The target is a TraR/DksA family transcriptional regulator from Shewanella.

Target sequence: MNQQDTRARLSQIEQQLREDLAVELLEHQFNDEQLSCIQKMDLSNLIDYMSEIKHAGSCLFEKLMRLDAAYCQLELGLYGLCSDCESDIEPQRLSADPTEQRCHICAIRYKNEHRHELRLNH

Starting nanobody, numbered sequentially: QVQLQESGGGLVQPGGSLRLSCAASGFNIKYAMLSWVRQAPGEGREWVSSIQVPFDKIYYADSVKGRFTIARDNVKNTLYLLMDSLKSDDTAVYYCARPASSGSGTSWGQGTQVTVSS

Modelled complex:
Amino acid sequence: MNQQDTRARLSQIEQQLREDLAVELLEHQFNDEQLSCIQKMDLSNLIDYMSEIKHAGSCLFEKLMRLDAAYCQLELGLYGLCSDCESDIEPQRLSADPTEQRCHICAIRYKNEHRHELRLNH
Amino acid sequence: QVQLQESGGGLVQPGGSLRLSCAASGFNIKYAMLSWVRQAPGEGREWVSSIQVPFDKIYYADSVKGRFTIARDNVKNTLYLLMDSLKSDDTAVYYCARPASSGSGTSWGQGTQVTVSS
């Protein structure tokens, strides 16, 4: 998949995530004017804003961070490298999710290493 | 307002060490993608190192691998570049940068001079 096709897929994911964000923020008492301003933010600034309003722990926030990382990796010429081992991420994993940050092996290892943290929820 | 302020540059002998700091304000570095970029006299900008979220992924240019270490302190909102085994080829102005994912400009600091001379 070439760089231009990857950016198009990332843009489609961004559109969906921003729609999901709008729904979530309306549920947290944001008005239409606030949402309009938020939707005009560049993704990197949006992530910073979400951290300021204490939305940093959400599943949506994690997805937006992965999306931003993928965009920045494309700019740096580093897209498609596993975050943990620097091997190429499997093409099938990137085809399924172009924001994927880990190869299969490292993804399983990461999930196993953090399994206990999830069980300690209070 | 986003601001980046580099410091810690100076004159060192070959083989010496320096620690560069980049104090950030106007945003939280914990969630930012941050880079060090350098520019030698008469040359274009050369990417040196990046730290990226999520997973604190760290990248180094081949020319600095094993000698430089990027780090951050989320409490002080400060990015660091620890430079060891410095060579004359490392002489440059070093900039801290917050790249943007799309269309908006990269935020740059003013730079700090590193000079490695025998």

All structures and effects of edits described here come from computational predictions, not measurements.

## Candidate 1: Pro54Arg

Problem: The binder's Pro54, in CDR2, rests against target Met65 and Arg66. Does Pro54Arg weaken predicted binding?

Solution: No, it looks unaffected, and the starting design remains the template. Arginine keeps the Met65 contact and forms a salt bridge with target Glu62, but its neighbours Val53 and Phe55 lose some packing, which may cancel the gain.

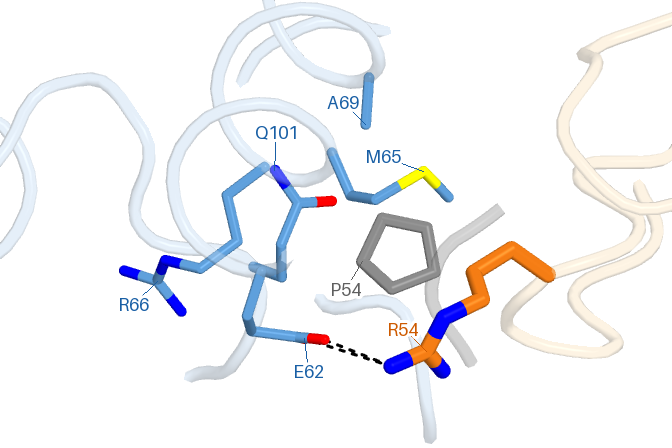
Pro54Arg, with the old side chain in gray, the new in orange, and target residues including Glu62, Met65 and Arg66 in blue. Here and below, any dashes link polar atoms that lie close in one sampled model; some don't hold up in repeat predictions, and the text doesn't count them.

## Candidate 2: Asn28Asp

Problem: In CDR1, the backbone of Asn28 hydrogen-bonds to target Asp48. Would Asn28Asp tighten or loosen the modelled grip?

Solution: Loosen it, so Asn28 stays. The complex is too uncertain to read contacts from, though a new negative charge near Asp48 would plausibly be repelled.

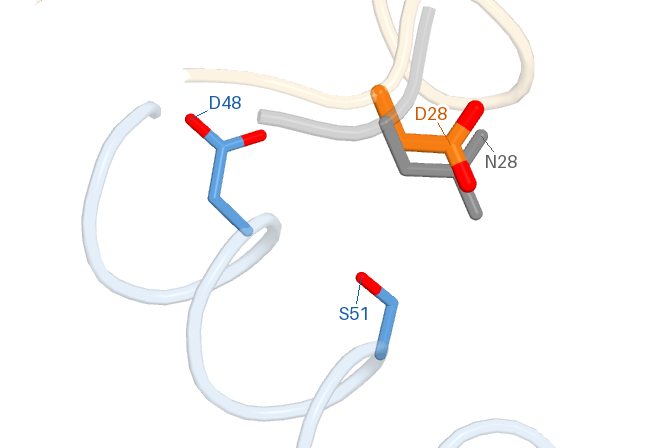
Asn28Asp beside target Asp48 and Ser51.

## Candidate 3: Lys57Asp

Problem: Lys57 in CDR2 leans on target Ser83. Is Lys57Asp expected to strengthen binding?

Solution: No, it is predicted to weaken it, and the edit is dropped. No reliable binding arrangement emerges. One possibility is that aspartate sits poorly near the target's acidic Asp84 and Glu86.

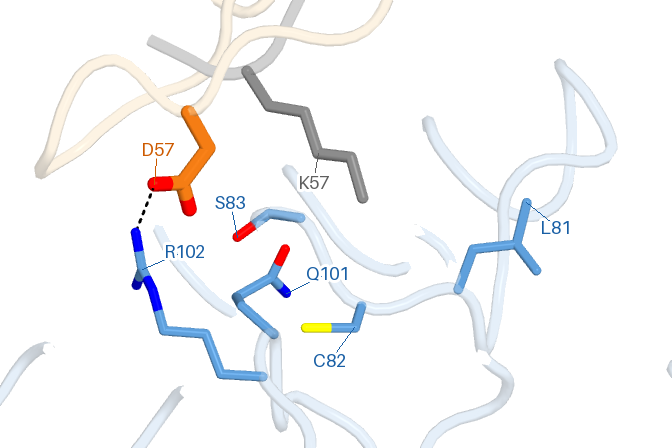
Lys57Asp near target Leu81, Ser83 and Arg102.

## Candidate 4: Lys57Ser

Problem: Does Lys57Ser, which puts a small, neutral side chain against the same target Ser83, weaken predicted binding?

Solution: No, it strengthens it, and Ser57 joins the template. Serine still touches Ser83, while binder Ser101 loses a backbone hydrogen bond to target Ser44. The contacts don't explain the gain, but this site may prefer an uncharged residue.

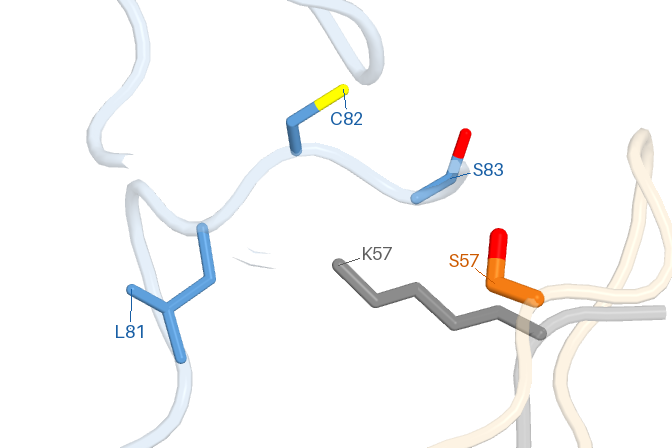
Lys57Ser beside target Leu81, Cys82 and Ser83.

## Candidate 5: Ser57Tyr

Problem: The template now meets target Ser83 with Ser57. Would the much bulkier Ser57Tyr tighten or loosen the computed grip?

Solution: Neither, likely, so serine stays. Tyrosine also touches Ser83, though binder Gln52 loses its hydrogen bond to target Gln73. With serine and tyrosine both ahead of lysine and aspartate, neutrality seems to matter more here than size.

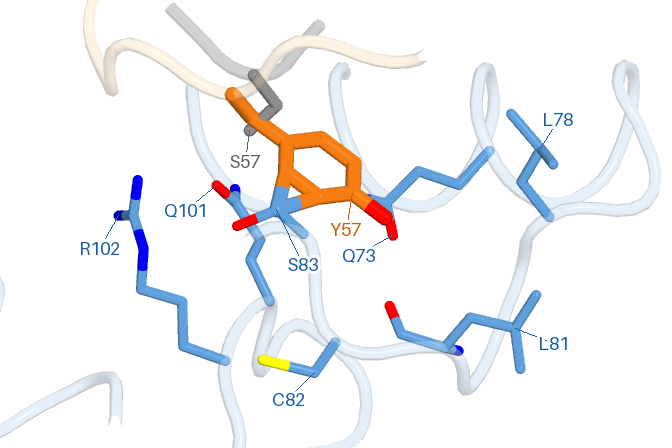
Ser57Tyr among target Gln73, Leu81, Ser83 and Arg102.

## Candidate 6: Ala100Gly

Problem: Ala100 in CDR3 only grazes target Cys72. Is Ala100Gly likely to strengthen predicted binding?

Solution: No, it is probably neutral, and the template is unchanged. Glycine just brushes target Ser44 and Glu75, and the deleted methyl group apparently contributes little.

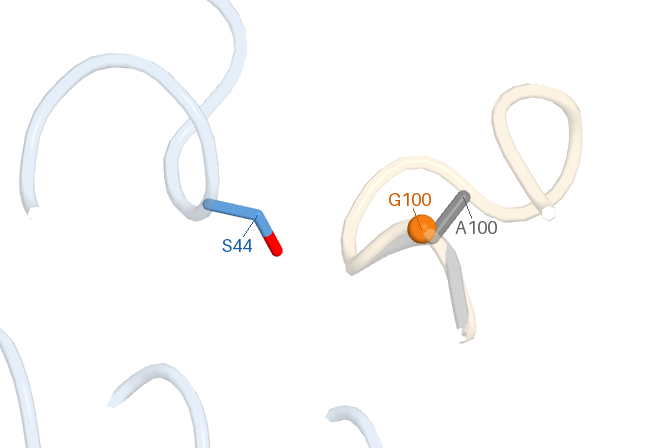
Ala100Gly near target Ser44.

## Candidate 7: Arg98Leu

Problem: Arg98 in CDR3 hydrogen-bonds to target Asn45 and the backbone of Ser44. Does Arg98Leu weaken modelled binding?

Solution: Yes, by a wide margin, so Arg98 stays. Leucine finds no lasting target contact, and binder Asn28 loses its bond to target Asp48. New packing by binder Tyr31 and Pro99 does not compensate. A hydrophobic side chain seems unsuited to this polar, acidic patch.

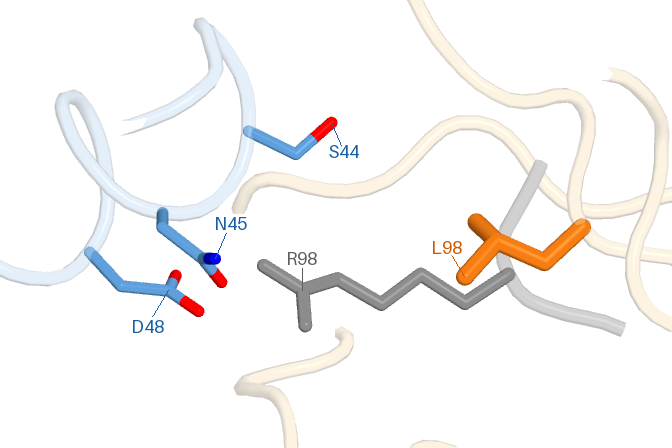
Arg98Leu facing target Ser44, Asn45 and Asp48.

## Candidate 8: Arg98His

Problem: Arg98His replaces the same arginine, bonded to target Ser44 and Asn45, with a polar ring. Would it tighten or loosen the predicted grip?

Solution: Loosen it sharply, and the edit is discarded. The binder cannot be placed with confidence. Histidine is shorter than arginine and mostly uncharged, which suggests that polarity without reach or charge is not enough.

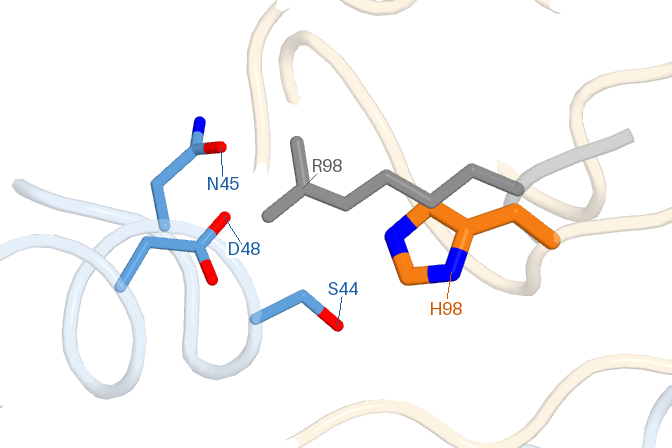
Arg98His facing target Ser44, Asn45 and Asp48.

## Candidate 9: Tyr59Met

Problem: Tyr59 in CDR2 lies against target Leu78. Is Tyr59Met expected to strengthen binding?

Solution: Yes, likely, and Met59 enters the template. Methionine contacts target Leu81 and Glu86 instead. In CDR3, Pro99 gains packing against target Cys72 and Leu76, and Ser102 a hydrogen bond to target Glu14. The flexible side chain may let the whole binder settle more snugly.

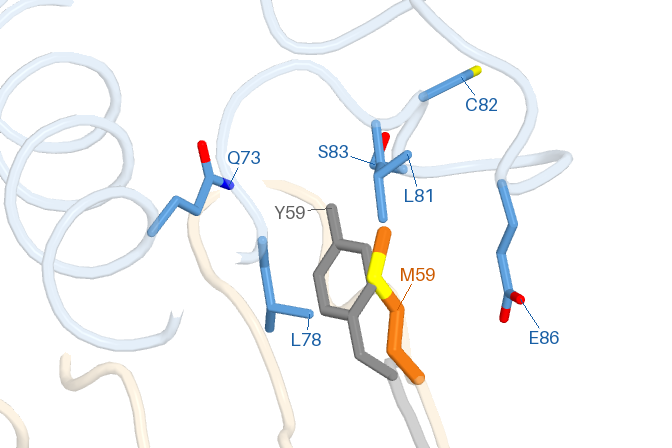
Tyr59Met among target Leu78, Leu81 and Glu86.

## Candidate 10: Phe27Arg

Problem: Phe27 in CDR1 makes only glancing contact with target Asp48. Does Phe27Arg weaken predicted binding?

Solution: No, it strengthens it, and Arg27 is carried forward. Arginine forms a salt bridge with Asp48, hydrogen-bonds to target Asn45 and rests on Ser44. Binder Arg98 gains a salt bridge with target Asp68, while some backbone hydrogen bonds are rearranged. Better charge pairing may explain the gain.

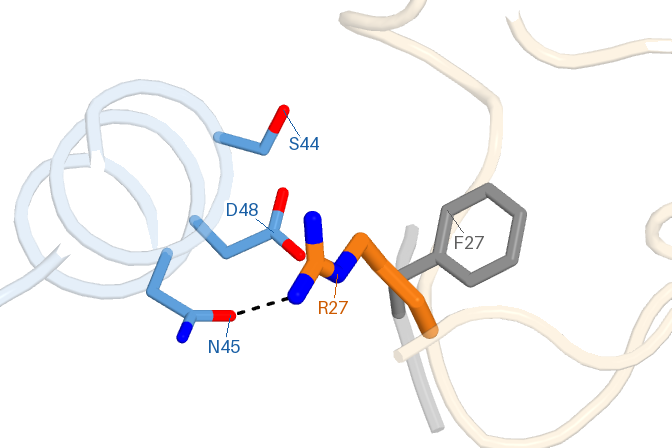
Phe27Arg beside target Ser44, Asn45 and Asp48.

## Candidate 11: Tyr31Ser

Problem: Tyr31 in CDR1 nestles against target Ser51, Phe61 and Met65. Would Tyr31Ser tighten or loosen the modelled grip?

Solution: Loosen it, so the template keeps Tyr31. Serine only skims target Ile47, Asp48 and Ser51. It is probably too short to cover the hydrophobic surface of Phe61 and Met65.

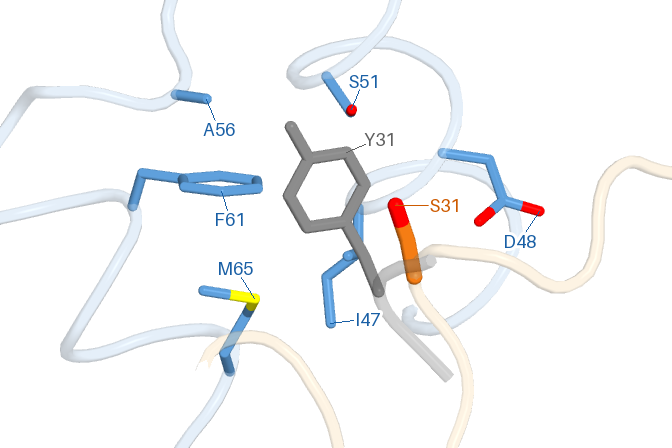
Tyr31Ser against target Ser51, Phe61 and Met65.

## Candidate 12: Arg98Lys

Problem: Binder Arg98 now has a hydrogen bond to target Ser44 and a salt bridge with Asp68. Is Arg98Lys likely to strengthen predicted binding?

Solution: No, it is probably neutral, and arginine stays. Lysine reproduces both interactions. Set beside leucine and histidine, this suggests that the position needs a positive charge on a long side chain.

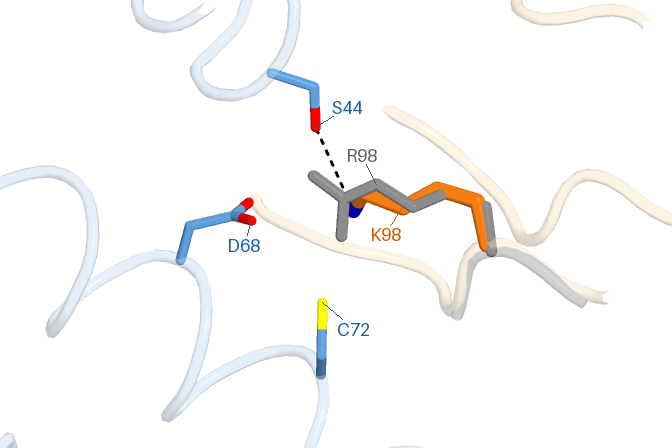
Arg98Lys near target Ser44, Asp68 and Cys72.

## Candidate 13: Ala100Tyr

Problem: In the current template, Ala100 sits against target Glu75. Does Ala100Tyr weaken computed binding?

Solution: Yes, severely, so alanine stays. Tyrosine reaches target Ser44 and Asn45 and hydrogen-bonds to Asp48, but binder Arg27 loses its salt bridge there. Binder Pro99 and Ser102 also let go of target Glu75 and Glu14, respectively. Since glycine is tolerated, the ring's bulk probably pushes the binder out of position.

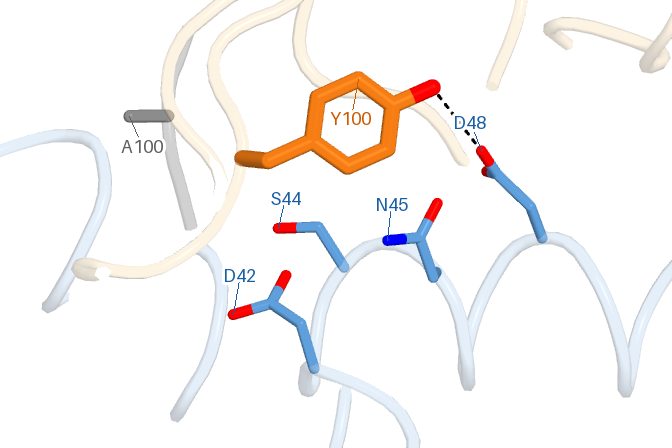
Ala100Tyr near target Ser44, Asn45 and Asp48, with the old binder laid onto the new pose.

## Candidate 14: Ser102Ala

Problem: Ser102 in CDR3 hydrogen-bonds to target Glu14, pairs backbone to backbone with Leu43, and tucks against Leu43 and Tyr71. Would Ser102Ala tighten or loosen the predicted grip?

Solution: Loosen it, and Ser102 is retained. Alanine keeps the packing but loses the hydrogen bonds. The hydroxyl's link to Glu14 may also hold the loop where the backbones can pair.

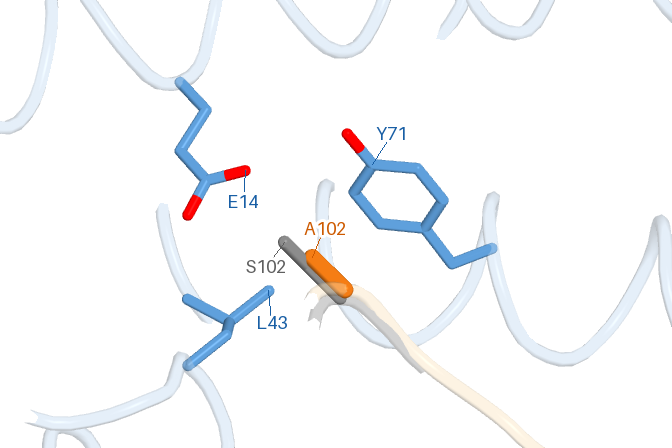
Ser102Ala among target Glu14, Leu43 and Tyr71.

## Candidate 15: Phe55Asp

Problem: Phe55 in CDR2 rests on target Gln101 and Arg102. Is Phe55Asp expected to strengthen binding?

Solution: Yes, likely, and Asp55 joins the template. Aspartate forms salt bridges with target Arg66 and Arg102 and hydrogen-bonds to Tyr110, while the backbone of binder Val53 bonds to target Gln101. Attraction to the arginines appears to outweigh repulsion from nearby target Glu62.

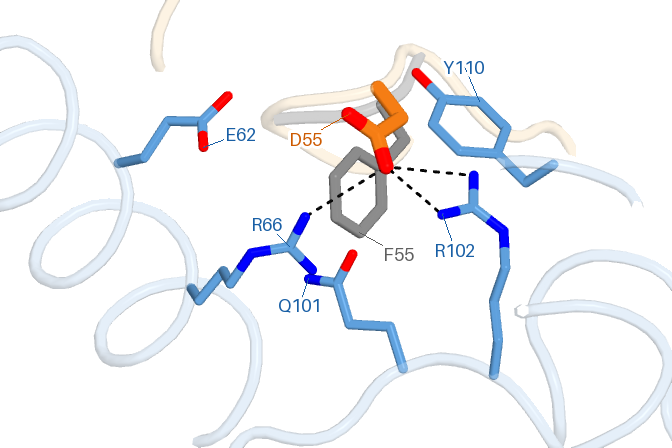
Phe55Asp among target Glu62, Arg66, Arg102 and Tyr110.

## Candidate 16: Tyr31Asp

Problem: Binder Tyr31 still covers target Ser51, Phe61 and Met65. Does Tyr31Asp weaken modelled binding?

Solution: Yes, it does, and tyrosine stays. Aspartate hydrogen-bonds to Ser51 and touches Met65 but, like serine, misses Phe61. A new polar bond apparently cannot replace the aromatic ring's packing.

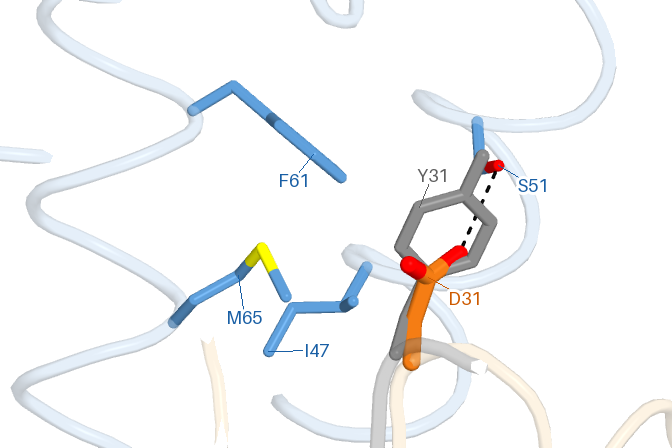
Tyr31Asp against target Ser51, Phe61 and Met65.

## Candidate 17: Arg27Phe

Problem: Binder Arg27 hydrogen-bonds to target Ser44 and Asn45 and forms a salt bridge with Asp48. Would the reversal Arg27Phe tighten or loosen the predicted grip?

Solution: Neither, likely, so the template keeps Arg27. Phenylalanine again only grazes Asp48, and the contacts don't explain why losing those bonds costs so little. Perhaps they matter less once Asp55 is present.

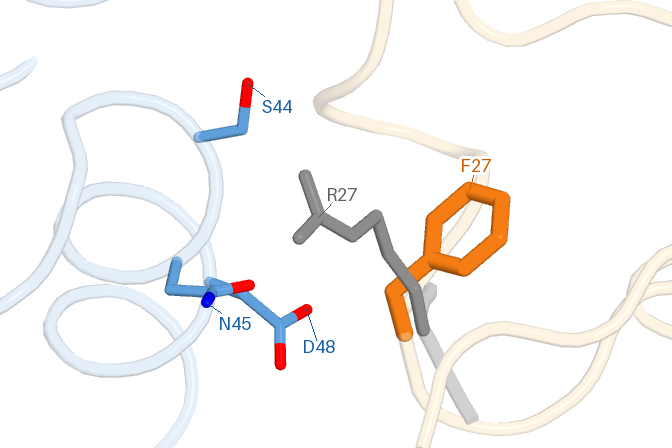
Arg27Phe beside target Ser44, Asn45 and Asp48.

## The final design

Candidate 15 is the best overall, combining Phe27Arg, Phe55Asp, Lys57Ser and Tyr59Met. It ranks far above the start, with a confidently predicted interface.

Final sequence: QVQLQESGGGLVQPGGSLRLSCAASGRNIKYAMLSWVRQAPGEGREWVSSIQVPDDSIMYADSVKGRFTIARDNVKNTLYLLMDSLKSDDTAVYYCARPASSGSGTSWGQGTQVTVSS

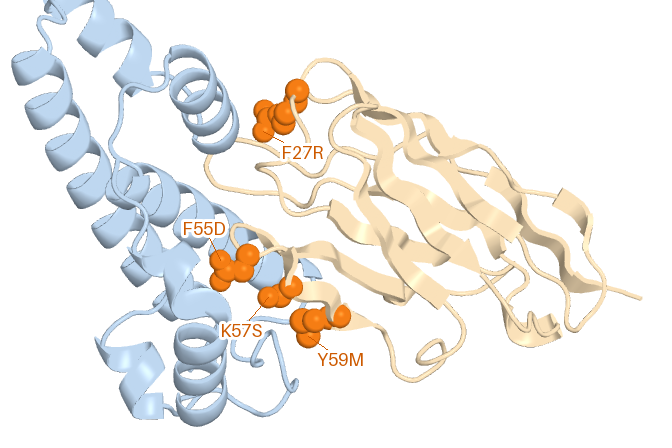
The final complex, with the target in pale blue, the binder in pale orange and side chains that differ from the start as orange spheres.

## What this target wants

In CDR3, the predictions favor arginine or lysine at 98, facing target Asp68, a small residue at 100, and serine at 102 to bond with target Glu14. In CDR1, they favor tyrosine at 31 over target Phe61 and Met65. Arginine at 27 suits target Asp48, though its benefit seems to depend on the rest of the design.

In CDR2, they favor aspartate at 55 between target Arg66 and Arg102, an uncharged residue at 57, and methionine at 59 against target Leu81.

The predictions argue against aspartate at binder positions 28, 31 and 57, and against trimming Tyr31 or Ser102. The largest predicted losses come from removing the positive charge at 98 or putting a bulky ring at 100.